User: The target is a regulatory protein from Amygdalobacter, possibly just one domain: MSAEFINVAYDNFINKERVLLITASDSSPIKRLINEAKENGMLIDCSQGKKTKSVIFLDSDHIVLSALTPEALNQRLSKQTITEQNEKEAE

The starting binder is a nanobody: DVQLVESGGGLVQPGGSLRLSCAASESIASIFLMAWYRQGPGEQRELVAVITSGGSAAYADSVKGRFTISRDNAKNMVYLLMSNLRPEDTAVYYCNRLGGRPWGQGTQVTVSS

The predicted pose of the binder on its target:
């Protein structure tokens, strides 16, 4: 049993099991949400100063900013199926 | 431990509306993210909506445009207004802080003709 991590750009890795929601970052409601998270000390900025494309909600009450699109992040979240299946079959 | 009591569920026809309520036993004003989750038959619990202490909200794609989350920090209440309900919205609905435990009993929503 091992923790699985995804790269959310620029070698910033987060535990995929902690991710609850991914949304695009470009609407006015989401921009206000980002500012509130910053003001409350709940923002983890993994964009490295680049344009933020996604907001990732974690089960620790934090949000993560990423320069990857929601589609790219969702694709990375689903990539572990083959590895998990092989481990179960080897039992 | 914050106790959470969900209510407002019921049986509705497709296209119908329901308003769910969540009463917390303690103040939620200092809790940054409150959320509604749902769990359908044989499924894992999934997040459907989240709201900040300042009132900003985000939604899962499956409910965007149909559900509205709100909170009243003074009354320690969180609400979920569900509109244009579909059979796939059938589930037990739970509220909690994001990532929180323990869970309440939930409130059953059944969408069937």
């Amino acid at each position: 049993m091992s923790a699985e991590f995804i790269n959310v750009a620029y070698d910033n890795f987060i535990n995929k099991e902690r991710v609850l929601l991914i949304t695009a970052s470009d609407s006015s409601p989401i921009k206000r949400l980002i500012n509130e998270a910053k003001e409350n000390g709940m923002l983890i900025d993994c964009s490295q100063g680049k344009k933020t494309k996604s907001v990732i909600f974690l089960d620790s009450d934090h949000i993560v900013l990423s320069a990857l699109t929601p589609e790219a992040l969702n694709q990375r979240l689903s990539k572990q199926t083959i590895t998990e299946q092989n481990e179960k079959e080897a039992e | 431990d914050v106790q959470l009591v969900e209510s407002g569920g019921g049986l509705v026809q497709p296209g119908g509306s329901l308003r769910l309520s969540c009463a917390a036993s303690e103040s939620i004003a200092s809790i940054f993210l409150m959320a509604w989750y749902r769990q359908g038959p044989g499924e894992q619990r999934e997040l459907v909506a989240v709201i900040t202490s300042g009132g900003s909200a985000a939604y899962a794609d499956s409910v965007k445009g149909r559900f509205t989350i709100s909170r009243d920090n003074a009354k320690n209440m969180v609400y979920l207004l569900m509109s244009n309900l579909r059979p796939e919205d059938t589930a037990v609905y739970y509220c909690n802080r994001l990532g929180g435990r323990p869970w309440g009993q939930g409130t059953q929503v059944t969408v069937s003709s």

Where do they meet?

Expert: The site includes a helical stretch of the target carrying Arg32, Leu33 and Glu36, strand residues Leu20, Leu21 and Phe57, and nearby Asp61. The nanobody uses all three CDR loops plus framework Leu47, numbered sequentially along the chain. Every structure and binding effect here is computed, not measured.

User: In the binder, Phe32 in CDR1 rests against target Glu36, Ala37, Asn40 and Met42, and Ala58 in CDR2 against target Phe57. Which way does affinity move with Phe32Ile/Ala58Gly?

Expert: Sharply downward, in the prediction. No reliable pose emerges. Both side chains shrink, so lost packing is plausible, though neither mutation can be singled out.

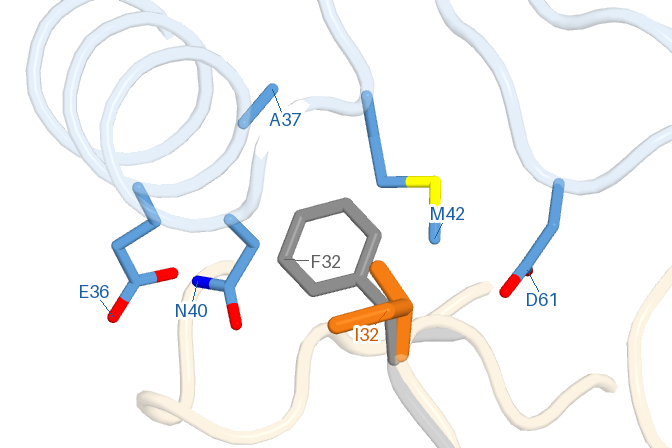
Phe32Ile laid onto the earlier pose near target Glu36 and Met42, with the old side chain gray, the new orange and target residues blue. Only one of the repeated predictions is pictured each time, with dashes for its possible hydrogen bonds; the text follows the consensus of the predictions, so the two can differ.

User: Binder Tyr59 in CDR2 only grazes target Leu21. Indicate whether Phe32Val/Tyr59Val raises, lowers or preserves binding.

Expert: It lowers predicted binding, leaving the pose uncertain. Two aromatic rings go at once, and either loss could matter.

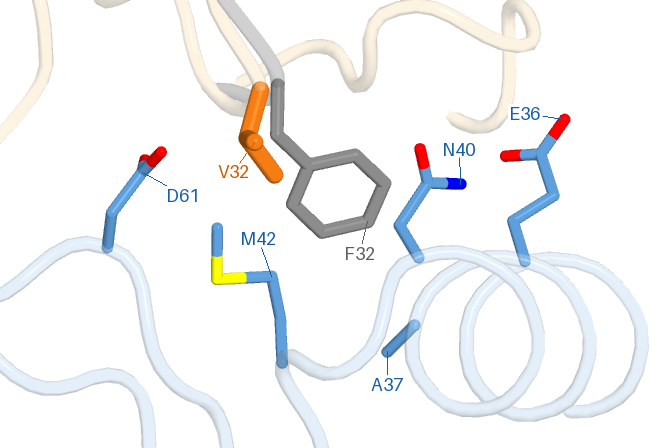
Phe32Val overlaid on the earlier pose, beside target Ala37 and Met42.

User: Binder Ser56 in CDR2 touches target Leu33 and hydrogen-bonds to target Glu36. What would you expect from Phe32Asn/Ser56Tyr?

Expert: Expect much weaker binding. The model finds no convincing pose. Asparagine may cover the helix poorly, or tyrosine may crowd it.

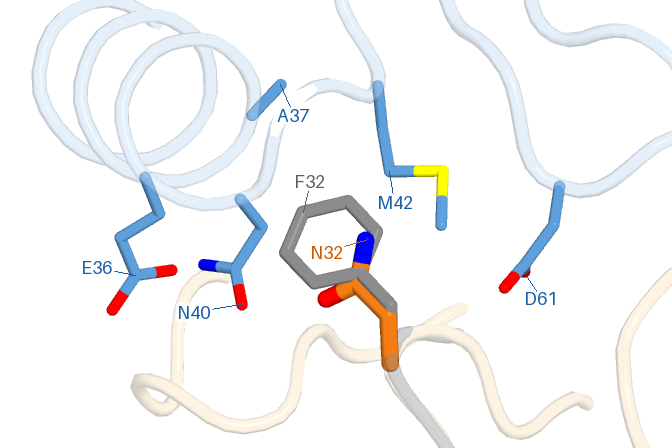
Phe32Asn placed on the earlier pose, near target Glu36 and Asn40.

User: At those same two positions, does Phe32Lys/Ser56Arg reduce affinity?

Expert: Yes, predicted affinity falls steeply, with no dependable pose. Positive charges might seem to suit target Glu36, but lysine lacks a flat packing surface, and arginine may be repelled by target Arg32.

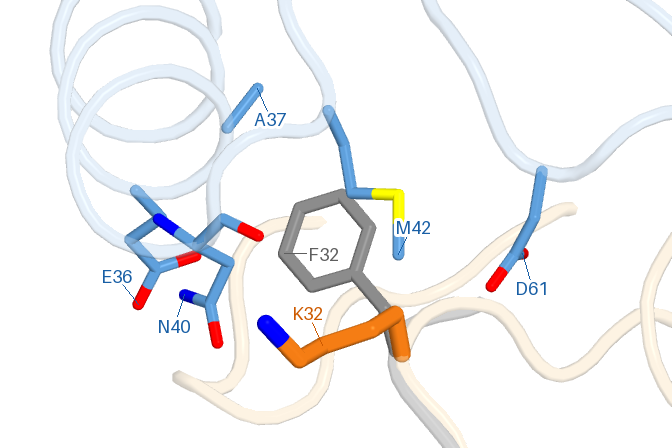
Phe32Lys superimposed on the earlier pose, near target Glu36 and Asp61.

User: Explain whether Phe32Trp/Ser56Asp gains or loses affinity against the running best, still the starting design.

Expert: It gains predicted affinity and becomes the running best. Trp32 packs against target Glu36, Ala37 and Met42 and hydrogen-bonds to Glu36. Asp56 gives up serine's hydrogen bond and sits near Glu36's like charge, but forms a salt bridge with target Arg32. The larger ring with its NH donor, the charge pair, or both could explain the gain.

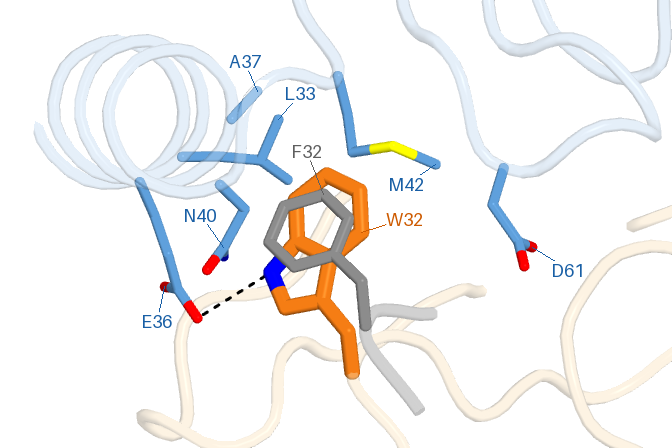
Phe32Trp among target Leu33, Glu36, Ala37 and Met42.

User: Binder Tyr59 now brushes target Leu21 and Thr23. Where does affinity go with Tyr59Phe?

Expert: Essentially nowhere, by the prediction, so the running best stays. Phe59 still brushes Leu21, and the hydroxyl appears dispensable.

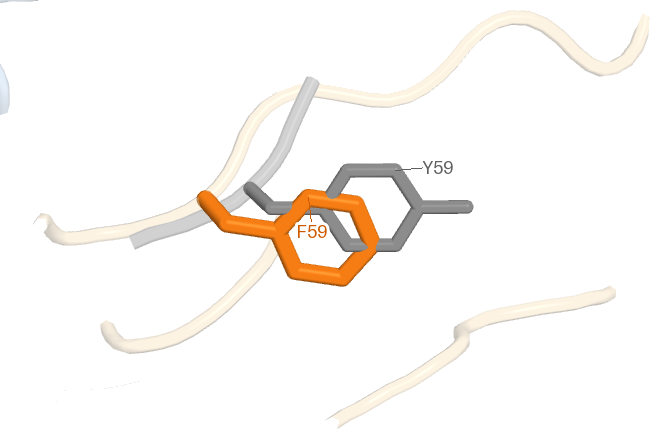
Tyr59Phe, with no target residue near enough to draw.

User: Does Tyr59Leu, at that same lightly touching position, raise, lower or preserve binding?

Expert: It lowers computed binding. Leu59 keeps both faint contacts, so they don't explain the drop. Perhaps the ring supports the nanobody's own structure.

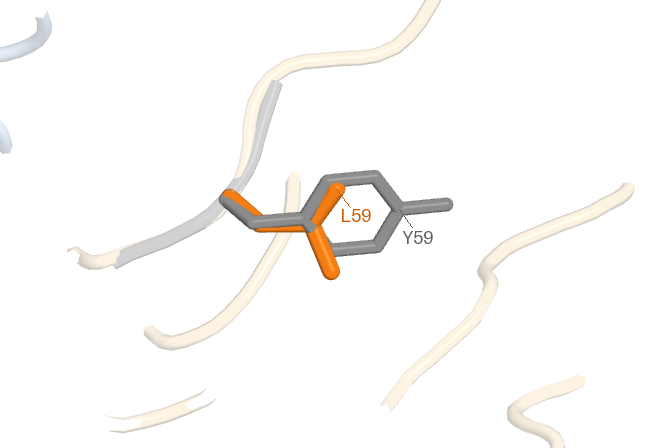
Tyr59Leu, with no target residue in drawing range.

User: Binder Leu33 in CDR1 lightly touches target Asp61, and Val50 in CDR2 sits against target Phe57. What should I expect from Leu33Phe/Val50Ile?

Expert: Expect far weaker binding. No trustworthy pose is found. Both residues grow, which may overfill the space around Phe57.

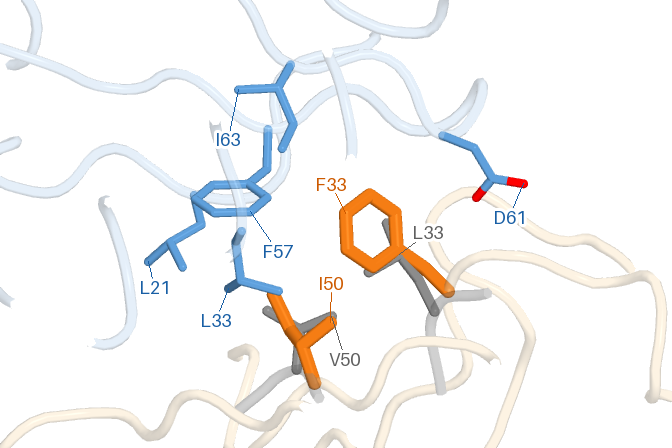
Leu33Phe/Val50Ile near target Phe57, Asp61 and Ile63.

User: Binder Asp56 pairs with target Arg32, and Arg97 in CDR3 with target Asp61. Does Asp56Leu/Arg97Lys reduce affinity?

Expert: Yes, modelled affinity drops greatly, and the pose is unresolved. Leucine cannot form a salt bridge, while lysine keeps its charge with different geometry. The former looks more disruptive, but this step doesn't separate them.

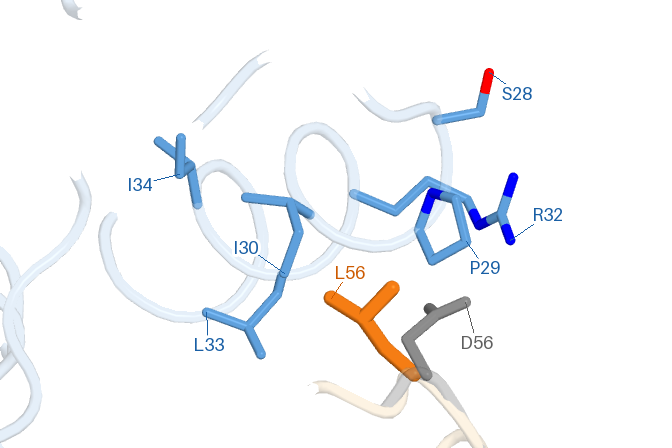
Asp56Leu laid onto the earlier pose, near target Pro29, Arg32 and Leu33.

User: Binder Trp32 hydrogen-bonds to target Glu36 and covers Ala37 and Met42. Does Trp32Lys gain or lose affinity against the running best?

Expert: It loses a great deal in the prediction, with no reliable pose. This single mutation isolates position 32, and suggests that a positive charge near Glu36 cannot replace a broad aromatic surface.

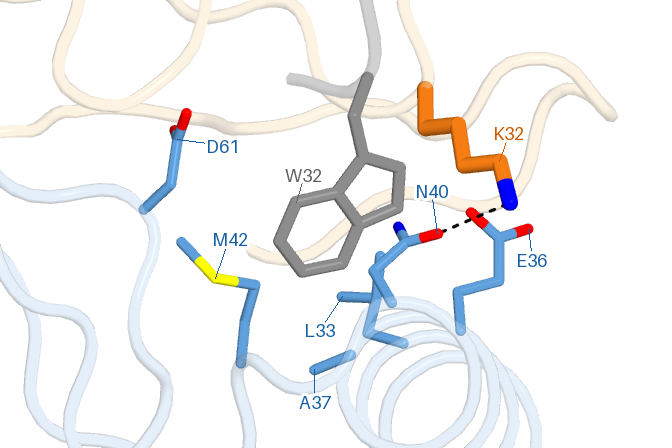
Trp32Lys near target Glu36, Ala37 and Met42.

User: Trp32Gln/Leu33Tyr changes that tryptophan and its binder neighbor, which skims target Asp61. Which direction does affinity move?

Expert: Far downward, as computed, with no settled pose. Glutamine can donate a hydrogen bond but probably cannot match the ring's packing, and tyrosine may be too bulky at 33.

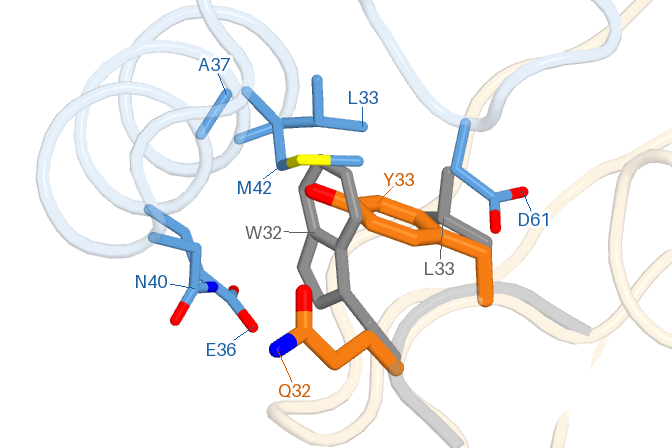
Trp32Gln/Leu33Tyr overlaid on the earlier pose, near target Glu36, Met42 and Asp61.

User: Back at binder Tyr59, with its slight contact to target Leu21 and Thr23, indicate what Tyr59Val alone does to binding.

Expert: It lowers predicted binding greatly and leaves the pose in doubt. With phenylalanine tolerated and leucine weaker, the ring seems to matter, although its target contacts don't show why.

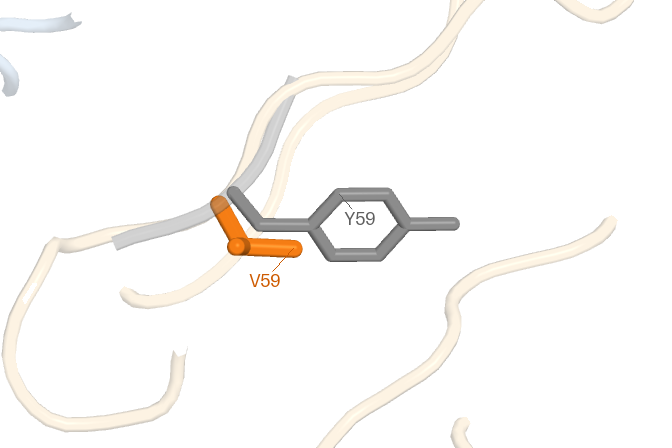
Tyr59Val, with no target residue close enough to show.

User: Binder Leu98 in CDR3 nestles against target Leu20, Phe57 and Asp61. What would you expect from Tyr59Phe/Leu98Trp?

Expert: Expect much weaker binding. The model yields no credible pose. Tyr59Phe alone is neutral, which points to Trp98, probably too large for leucine's space.

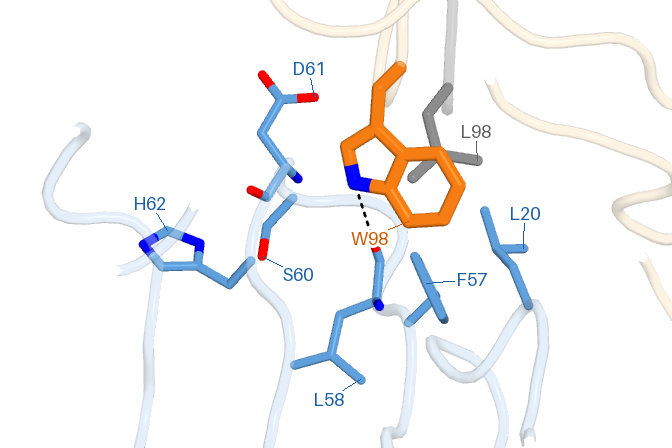
Leu98Trp near target Leu20, Phe57 and Asp61.

User: Binder Gly99 in CDR3 makes only glancing contact with target Leu20 and Asp59. Does Gly99Ala reduce affinity?

Expert: No, predicted affinity increases, and this becomes the running best. Ala99 packs against target Ser60 and Asp61 and makes a backbone hydrogen bond to Asp61, while binder Arg97 loses its salt bridge there. Alanine is less flexible than glycine and may steady the loop in a shape that favors the new bond.

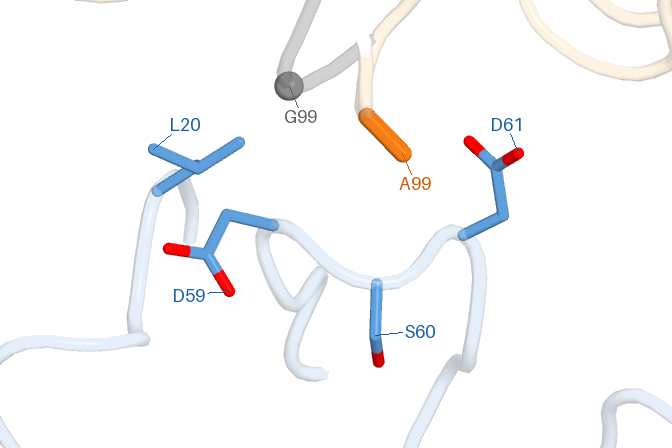
Gly99Ala beside target Asp59, Ser60 and Asp61.

User: Binder Thr52 in CDR2 packs against target Leu33 and Glu36 and hydrogen-bonds to Glu36. Arg97 now has no consistent target contact. Explain whether Thr52Ser/Arg97Ser gains or loses affinity.

Expert: It gains modelled affinity and is the new running best. Ser52 keeps the hydrogen bond and its contact with target Leu33, while Ser97 has no steady partner. Binder Leu33 now reaches target Phe57, and Ala99 loses its packing against Asp61. Smaller side chains may let the surfaces settle differently, but neither mutation can take sole credit.

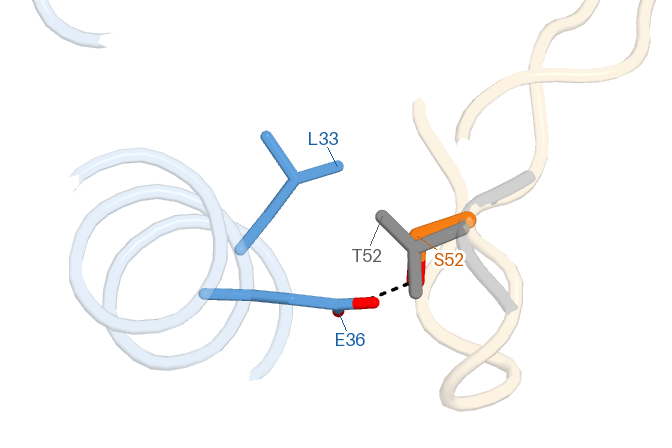
Thr52Ser beside target Leu33 and Glu36.

User: Binder Ser53 in CDR2 hydrogen-bonds to target Glu36, and Tyr59 still grazes Leu21 and Thr23. Which way does affinity move with Ser53Asn/Tyr59Phe?

Expert: Predicted affinity stays about level, so neither mutation is kept. Asn53 merely brushes Glu36, and Phe59 retains the faint contacts. The lost hydrogen bond may matter little because Glu36 has other partners.

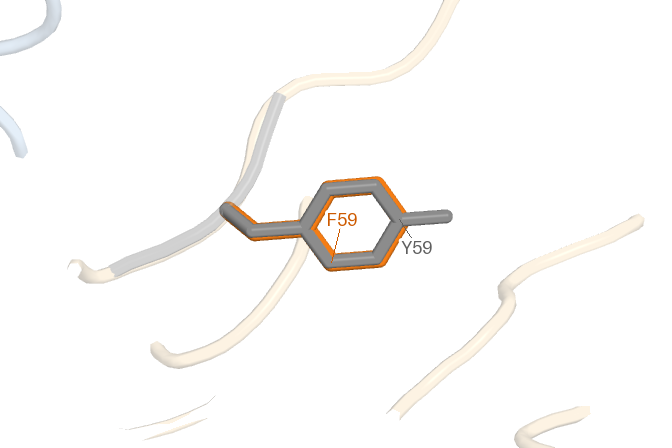
Tyr59Phe, with no target residue close enough to be drawn.

User: Which design is best overall?

Expert: The one carrying Phe32Trp/Thr52Ser/Ser56Asp/Arg97Ser/Gly99Ala: DVQLVESGGGLVQPGGSLRLSCAASESIASIWLMAWYRQGPGEQRELVAVISSGGDAAYADSVKGRFTISRDNAKNMVYLLMSNLRPEDTAVYYCNSLAGRPWGQGTQVTVSS

Its predicted binding is far better than the starting design's, and its interface is modelled with confidence.

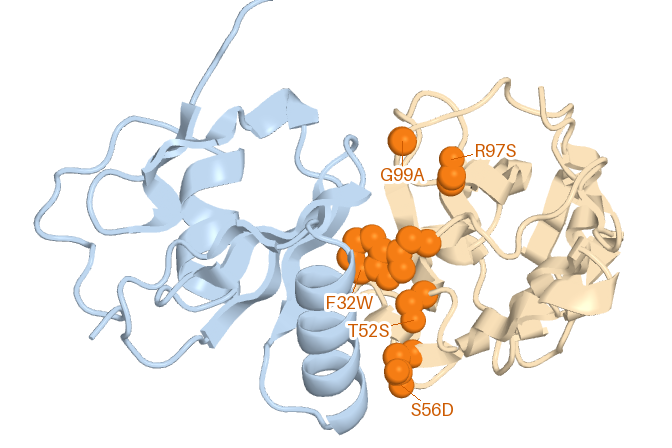
The final complex, target pale blue and binder pale orange, with side chains that differ from the start as orange spheres.

User: What does this target want from a binder?

Expert: The predictions favor a large aromatic at binder position 32, where tryptophan ends up covering target Leu33, Glu36, Ala37, Met42, Asp61 and Ile63. Target Glu36 takes hydrogen bonds from that ring, from binder Ser52 and Ser53, and from the Gly54 backbone. Binder Asp56 supplies a negative partner for target Arg32.

Around target Leu20, Leu21 and Phe57, they favor modestly sized hydrophobic side chains: the binder's Leu33, Leu47, Val50, Ala58 and Leu98. Alanine at 99 offers a backbone bond to target Asp61, and with it present, position 97 needs no salt bridge. Position 59 does best with an aromatic ring despite its slight contact.

They disfavor lysine at 32, leucine or valine at 59, and tryptophan at 98. Other nonaromatic residues at 32, extra bulk at 33 or 50, glycine at 58, and tyrosine, arginine or leucine at 56 also look risky, though that evidence comes only from paired mutations.